Mutating a helical minibinder against a fungal SSCRP

The target is an SSCRP protein from Sordariomycetes, and the sequence used here may be just one of its domains. The site is a surface of strands and adjoining loops that mixes basic, polar and hydrophobic side chains. The binder is a helical miniprotein of 75 residues.

Target sequence: MHFTSSIAQAILCLSVTVNASIAIGNQIREGKSHFNVAWVEGVSPCQGDVEIALESSKLCNQNFQLNGESYYLVGCTDPNTGYAQKPQRLRRVKDNSLYGTCAPVSKKTINCKGSTHDVVKRYICG

Starting binder: QEMTSEEERELLRKKRRQERELRKALAKAGLLPADATPEDFAKFLDKNPAANDAFYETPPSESLPEGFMKIVRAQ

Computed backbone of the complex, before any changes:
């Protein structure tokens, strides 16, 4: 109990983020998007992605679990055209604390042999 | 035009730097406390949609404080 409080205060004193980056993207199955997904940066999304919501559903305010902790995206501005919603921040479900900000990255298709889907990377949050 | 992982991390770092500069500008204007946290800034943006859009639509490498503050004061 006291130990956990000290760790939180130490993190604030360092002023350097220690959160792992979380990638956001979408699945493609047979040339069609399927789910919006998240995965830990550095881990292959081909087996390590988790589903956030169906492509047709809102991306923000949907809980998903990574590494034993639940998160949700916020600030999804309505896109002018097409598929992509623009998530702005990632928050923890436990206490609604800010995990990090999101930035758009160049779209990158990750081909997944032996998986049910390929994955397109769209954002990185941290 | 794929970005490398290092370029993506640099993008995040630049975005965090922009946020810090804006927190300072908002604090100077009396709109956030002097010791405002990233959470305080996020809550400010939640309440100020035009400012939120200005922050997220501006490339991380660009100077933002004057244009951002103009938008904030217009609201």
């Amino acid at each position: 109990m006291h130990f956990t409080s000290s760790i939180a205060q130490a993190i604030l004193c360092l002023s350097v983020t220690v959160n792992a980056s979380i990638a956001i993207g979408n699945q493609i199955r047979e040339g069609k998007s399927h789910f919006n997904v998240a995965w830990v940066e550095g881990v292959s999304p081909c087996q390590g992605d988790v589903e956030i919501a169906l492509e047709s559903s809102k991306l923000c305010n949907q809980n998903f679990q990574l590494n034993g902790e639940s998160y949700y995206l916020v600030g999804c501005t309505d896109p002018n055209t097409g598929y992509a919603q623009k998530p702005q921040r990632l928050r923890r479900v436990k206490d609604n604390s800010l995990y990090g900000t999101c930035a758009p990255v160049s779209k990158k298709t990750i081909n997944c042999k032996g998986s049910t889907h390929d994955v397109v990377k769209r954002y990185i949050c941290g | 035009q794929e970005m490398t992982s290092e370029e993506e991390r640099e993008l995040l770092r630049k975005k965090r730097r922009q946020e810090r500069e804006l927190r300072k500008a908002l604090a100077k204007a009396g709109l956030l406390p002097a010791d405002a946290t990233p959470e305080d800034f996020a809550k400010f943006l939640d309440k100020n949609p035009a400012a939120n859009d200005a922050f997220y639509e501006t490339p991380p490498s660009e100077s933002l404080p004057e244009g951002f503050m103009k938008i904030v004061r217009a609201q």

All structures and binding outcomes here are computed predictions, not assay results.

In the starting model, binder helix 1 lies across target T101, V105, K121 and I124. Helix 2 presents acidic side chains to target R89 and R91, helix 3 meets target Q88, R89 and T101, and the binder's N-terminal loop runs past target S106 and K108. Every mutation is in the binder.

1. With E39->K/A42->H, the binder is predicted to bind far less readily than the starting design. In helix 2, E39 makes a salt bridge with target R91 and a hydrogen bond to the backbone of target L98, while A42 just grazes target R89 and R91. Lysine would put a positive charge beside those arginines, and histidine may crowd them. The model cannot place this variant reliably, so both explanations are inferences from the starting structure.

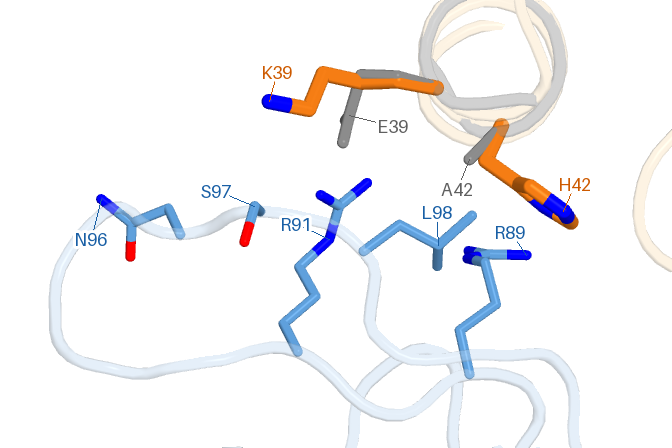
E39->K/A42->H laid onto the earlier pose near target R89, R91 and L98, with old side chains in gray, new ones in orange and target residues in blue. In every panel, a dashed line is a polar contact in that particular model; the text follows the consensus of the predictions, so the two can differ.

2. With L12->A/R16->K/E39->F applied, predicted binding is greatly reduced. In helix 1, L12 rests against target T101 and I124, and R16 hydrogen-bonds to the backbone of target G126. Alanine offers much less hydrophobic surface, lysine may not reproduce arginine's hydrogen bond, and phenylalanine cannot form the salt bridge with target R91. No dependable pose emerges, and any of the three could be responsible.

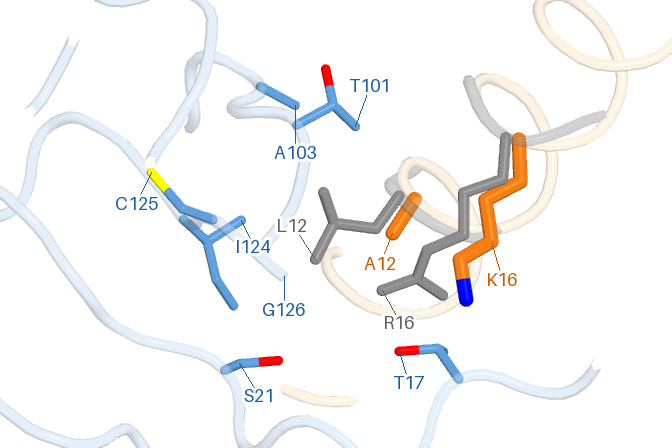
L12->A/R16->K laid onto the earlier pose, with target T101, I124 and G126.

3. The pair L12->W/A42->W seems to hurt binding badly in the prediction. The largest side chain replaces both a leucine already fitted against target T101 and I124 and an alanine close to the target's arginines. Crowding is a plausible cause, though there is no trustworthy complex in which to see it.

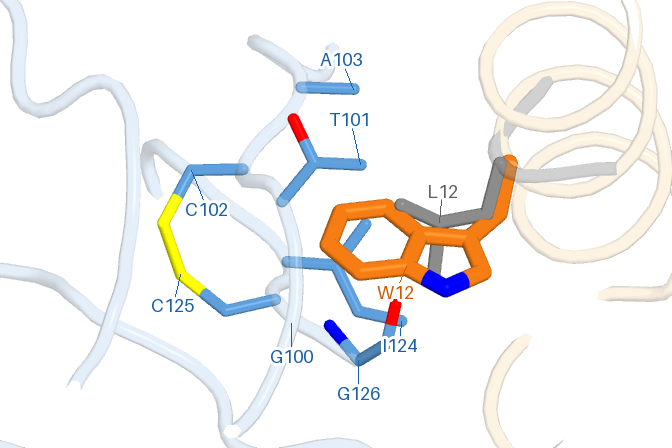
L12->W superposed on the earlier pose beside target T101, A103 and I124.

4. Carrying L12->R/E39->K, the binder is expected to engage the target far less readily. A charged group replaces the hydrophobic contact with target I124, and the acidic partner of target R91 becomes a base. The resulting pose is uncertain, but adding positive charge against such a basic site is probably unfavorable.

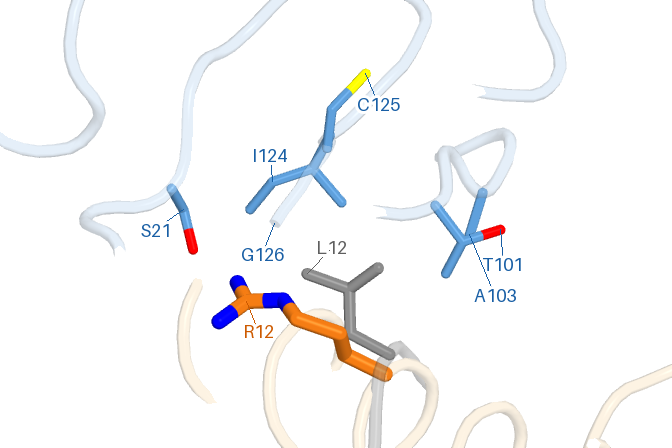
L12->R laid onto the earlier pose beside target T101, I124 and G126.

5. Once E8->Q/Y56->F is applied, modelled binding is reduced. E8 in helix 1 lies against target V105 and I124 and forms a salt bridge with target K121, although it is also near the like charge of target E41. Y56 in helix 3 packs against target Q88 and R89 and hydrogen-bonds to both, as well as to target T101. Glutamine gives up the charge and phenylalanine the hydroxyl. With no reliable pose and two changes together, this design cannot tell us which loss matters.

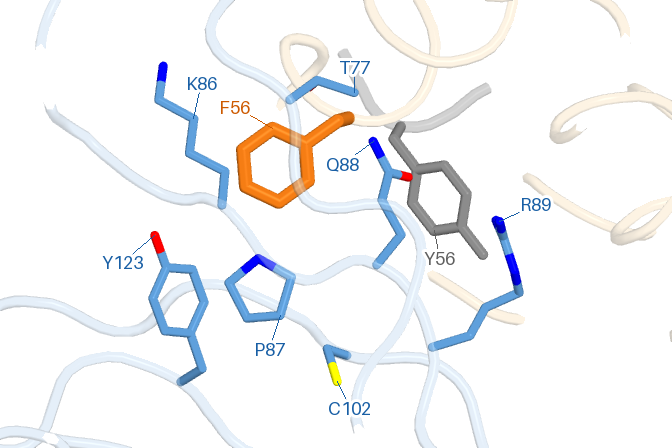
Y56->F with target P87, Q88 and R89.

6. E39->K/N52->D appears to do great harm to computed binding. N52 in helix 3 normally hydrogen-bonds to target Q88 and R89. Aspartate might suit the arginine, but it lacks the amide's hydrogen-bond donor, and it arrives alongside the charge reversal facing target R91. The binder finds no convincing placement, and the starting sequence remains the best design so far.

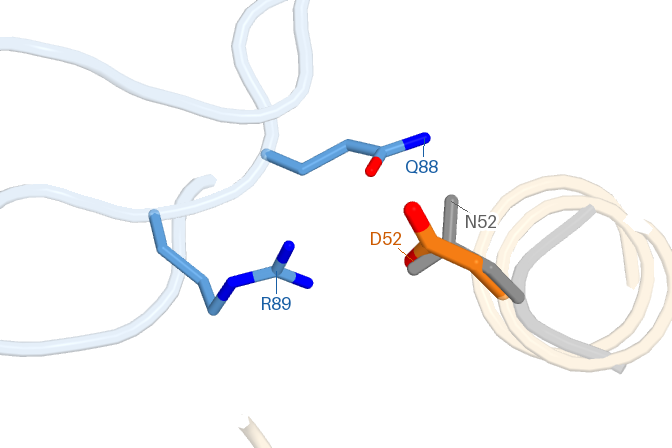
N52->D superposed on the earlier pose, with target Q88 and R89.

7. With K15->I/P65->T, the binder is predicted to bind more readily. K15 in helix 1 lies against target T101, whereas isoleucine only brushes target T101 and A103. Position 65 in helix 4 has no persistent target contact as either residue. Removing a positive charge near a basic surface may help, but the contacts do not explain the gain or assign it to either mutation. Both are carried forward in the new best design so far.

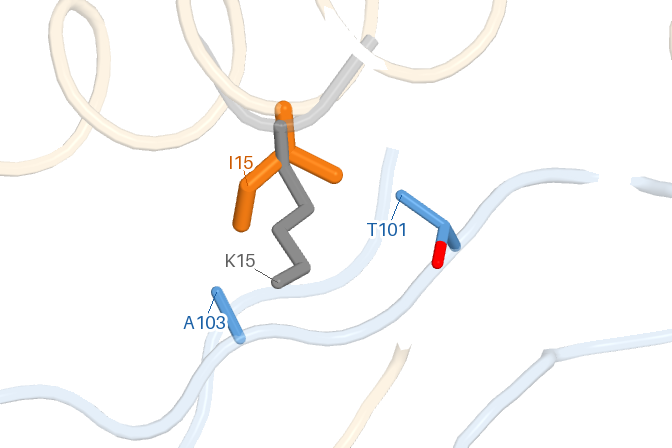
K15->I beside target T101 and A103.

8. With E39->L/A42->V/N52->Q added to design 7, expected binding falls steeply. Leucine cannot keep the salt bridge to target R91, valine adds a branched side chain near target R89, and glutamine lengthens the amide that hydrogen-bonds to target Q88. The model settles on no clear pose. Since position 39 is neutral here, the loss cannot be put down to a charge reversal.

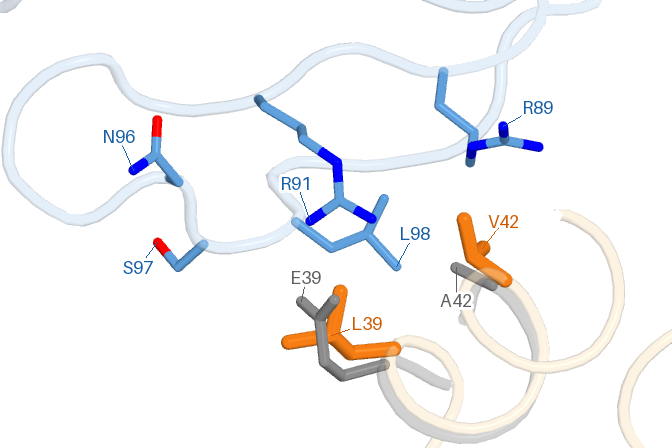
E39->L/A42->V laid onto the earlier pose near target R89, R91 and L98.

9. E39->D/Y56->W seems to hurt predicted binding. D39 keeps the salt bridge with target R91 and packs against target L98 in place of the backbone hydrogen bond. W56 touches target Q88 and T101 but loses tyrosine's hydrogen bonds to target R89 and T101. Elsewhere, binder M3, E19 and D46 gain polar contacts with target S106, T101 and R91, respectively. Those additions evidently do not compensate, and the bulkier ring may be a poorer fit.

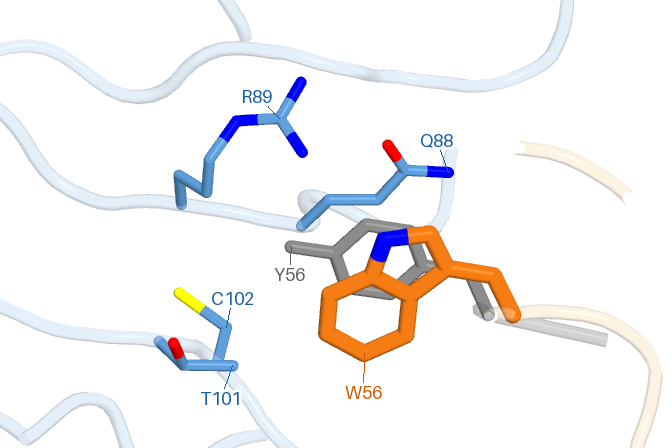
Y56->W with target Q88, R89 and T101.

10. Given Y56->F/E57->D, the binder is modelled as binding far more readily. F56 gives up tyrosine's hydrogen bonds and packs against target Q88, R89 and T101, while binder E19 picks up a hydrogen bond to that threonine. Position 57 makes no lasting target contact before or after. A plain ring may suit the aliphatic parts of these side chains without the cost of desolvating a hydroxyl, although D57 could contribute indirectly. Both mutations are kept, making this the best design so far. In hindsight, E8->Q becomes the likelier problem in design 5.

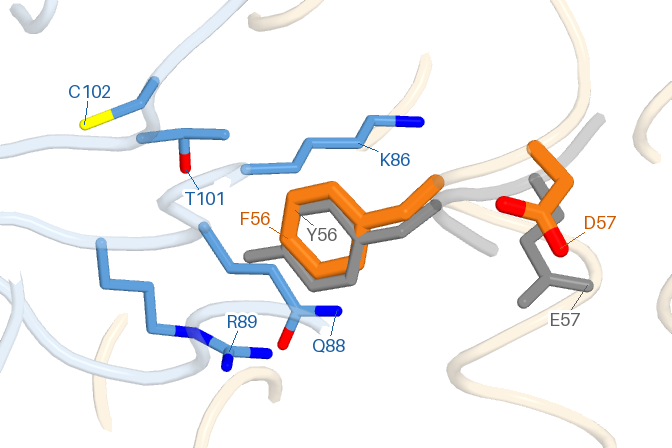
Y56->F/E57->D with target K86, Q88, R89 and T101.

11. With E39->D/G67->P applied, predicted binding is roughly maintained. The shorter acid still reaches target R91 and again trades the hydrogen bond to target L98 for packing. Position 67 in helix 4 stays out of the interface, and binder M3 gains a backbone hydrogen bond to target S106. Neither mutation is retained from this design.

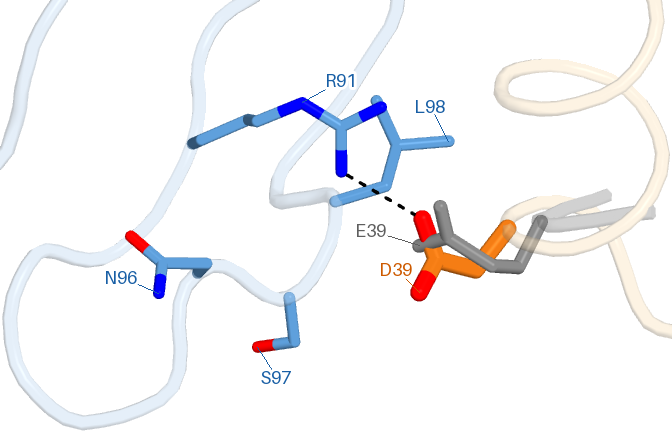
E39->D with target R91, N96, S97 and L98.

12. E39->D/L64->I/G67->P seems to matter little for computed binding. Here D39 holds both the salt bridge to target R91 and the backbone hydrogen bond to target L98, and it packs against that leucine too. Neither loop position 64 nor position 67 engages the target steadily. Binder A42 gains contact with target L98, and binder D46 pairs with target R91, yet the extra contacts bring no clear advantage over design 10.

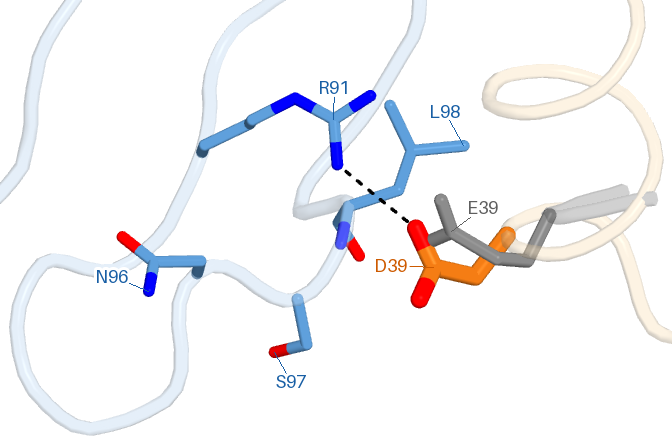
E39->D beside target R91 and the target loop from N96 to L98.

13. With E19->D/E39->D, the binder is expected to bind about as before. Shortening residue 19 in helix 1 removes its hydrogen bond to target T101, while D39 keeps the pairing with target R91 and rests against target L98. The hydrogen bond that appears in design 10 therefore looks dispensable. That design remains the best so far.

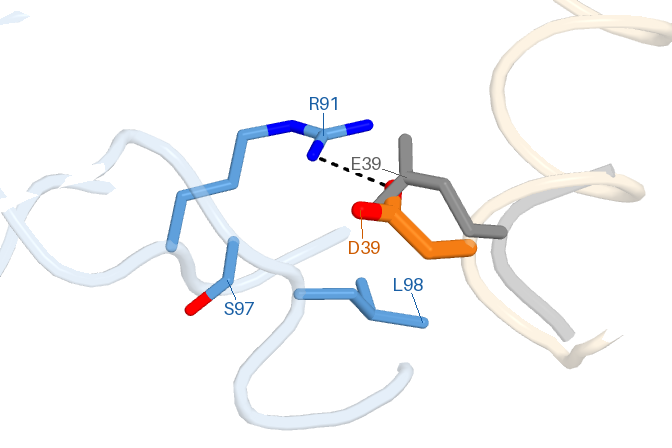
E39->D with target R91, S97 and L98.

14. When S5->D/E39->D is applied, modelled binding is reduced. S5 in helix 1 only skims target K108, and its replacement puts a carboxylate close to target E41. D39 makes its usual contacts with target R91 and L98, and binder D46 gains a salt bridge to the same arginine. Because D39 is tolerated in the preceding three designs, repulsion at position 5 is the likelier cause. Even a largely basic site has places where an acid is unwelcome.

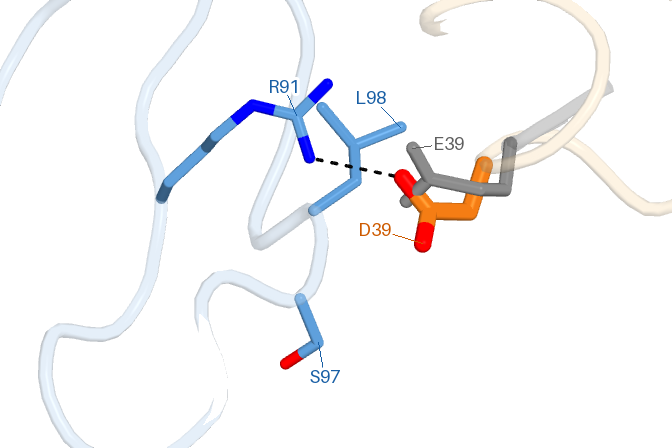
E39->D shown against target R91, S97 and L98.

15. D46->Y/F56->W/D57->A appears to damage predicted binding severely. Tyrosine removes the helix 2 carboxylate that pairs with target R89, and tryptophan enlarges the ring seated on target Q88, R89 and T101. Alanine removes another negative charge, though one without a regular target partner. There is no credible pose to inspect, but the result agrees with the suspicion from design 9 that tryptophan fits poorly.

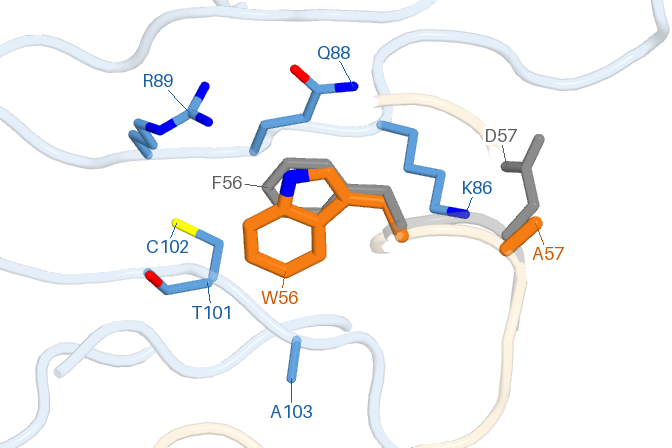
F56->W/D57->A laid onto the earlier pose near target Q88, R89 and T101.

16. Carrying K14->L/E19->D/E39->D, the binder is predicted to bind more readily. As in design 13, D19 lets go of target T101 and D39 contacts target R91 and L98. The only difference from that neutral design is K14->L, so in this background the gain points to the leucine. Position 14 in helix 1 has no stable target contact either way, leaving the effect unexplained by contacts. A steadier helix or a lower positive charge could be the reason. All three mutations enter the best design so far.

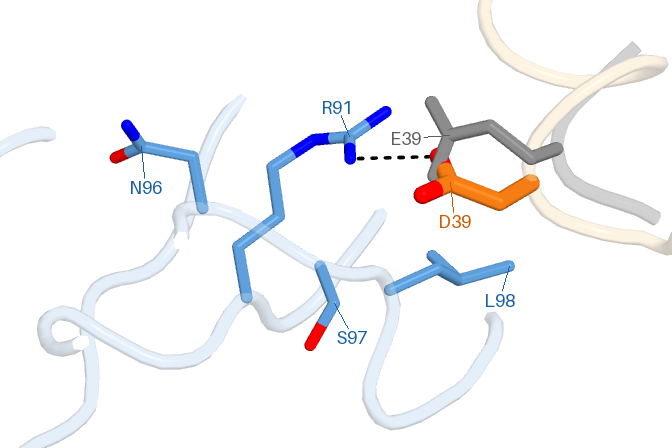
E39->D near target R91, N96, S97 and L98.

17. With P38->D/A42->L applied, computed binding is sharply reduced. In helix 2, P38 only grazes target L98, whereas D38 forms salt bridges with target R89 and R91. A42 rests on target R89, and the larger L42 also reaches target V74, G75 and Q88. The whole binder shifts, however. Binder E2, L12 and D19 gain contacts with target K108, G126 and R89, respectively, while binder M3, I15 and D39 lose theirs with target K108, T101 and L98. The bulkier residue or the new salt bridges probably move the binder into a poorer overall fit.

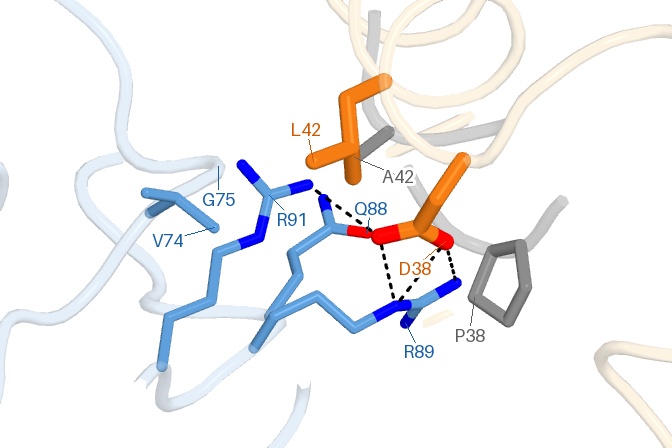
P38->D/A42->L with the old binder laid onto the new pose, beside target V74, G75, Q88, R89 and R91.

18. L12->G/F56->L seems very harmful to binding in the model. Glycine removes the side chain that covers target I124 and may also loosen helix 1. Leucine at 56 stays hydrophobic but lacks the flat face that phenylalanine lays on target Q88, R89 and T101. Two packing sites change at once and the complex is poorly defined, so their shares of the loss are unknown.

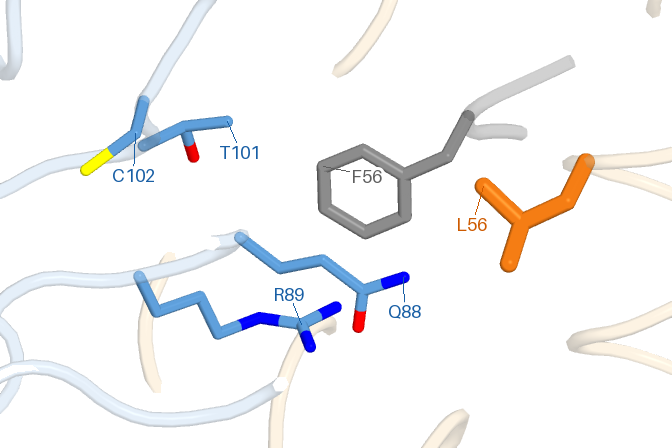
F56->L superposed on the earlier pose, with target Q88, R89 and T101.

19. With E2->W/I15->L, the binder is expected to bind less readily. In the N-terminal loop, W2 still lies against target K108 but no longer offers it an opposite charge, and binder M3 loses its backbone hydrogen bond to that lysine. I15 packs against target T101 in design 16, whereas L15 makes only glancing contact with target T101, C102 and A103. Either change could account for the decline, and neither is kept.

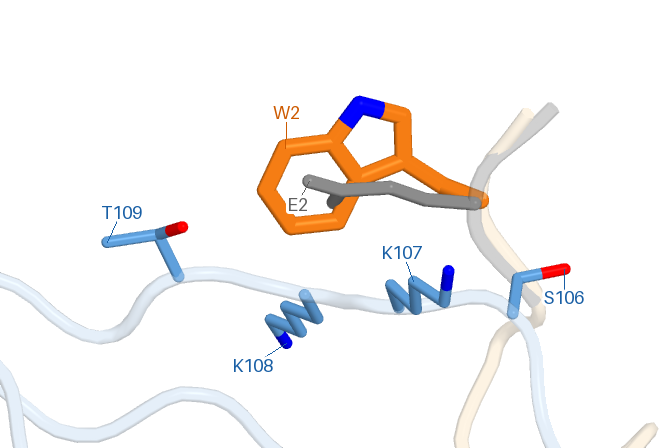
E2->W with target S106, K107, K108 and T109.

The best design overall is design 16, which carries K14->L/K15->I/E19->D/E39->D/Y56->F/E57->D/P65->T. It is predicted to bind far better than the starting design, and its interface is modelled with confidence.

Final binder: QEMTSEEERELLRLIRRQDRELRKALAKAGLLPADATPDDFAKFLDKNPAANDAFFDTPPSESLTEGFMKIVRAQ

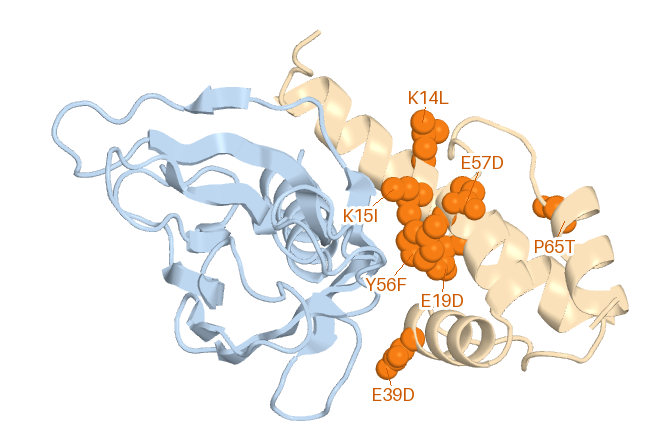
The whole final complex, with the target in pale blue, the binder in pale orange and side chains that differ from the start as orange spheres.

Against this target, the predictions favor an acid at binder position 39, either glutamate or aspartate, to pair with target R91, and a small alanine at 42 beside target R89. On helix 3 they favor phenylalanine at 56, lying across target Q88, R89 and T101, with asparagine at 52 supplying hydrogen bonds. Along helix 1, the preferred arrangement has E8 pairing with target K108 and K121, and the aliphatic L11, L12 and I15 covering target A103, I124 and T101, respectively. The N-terminal loop adds backbone hydrogen bonds to target S106 and K108, and leucine at binder position 14 seems to help from outside the interface.

The predictions argue against a neutral or basic residue at binder position 39, extra bulk at 42, a much smaller, larger or charged residue at 12, tryptophan or leucine at 56, and an acid at 5 near target E41. Designs that lose the acids at 2, 8 or 46 also fare worse. These mutations all come in combinations, so the warnings are firmest at 12, 39 and 42, where several different replacements accompany large predicted losses.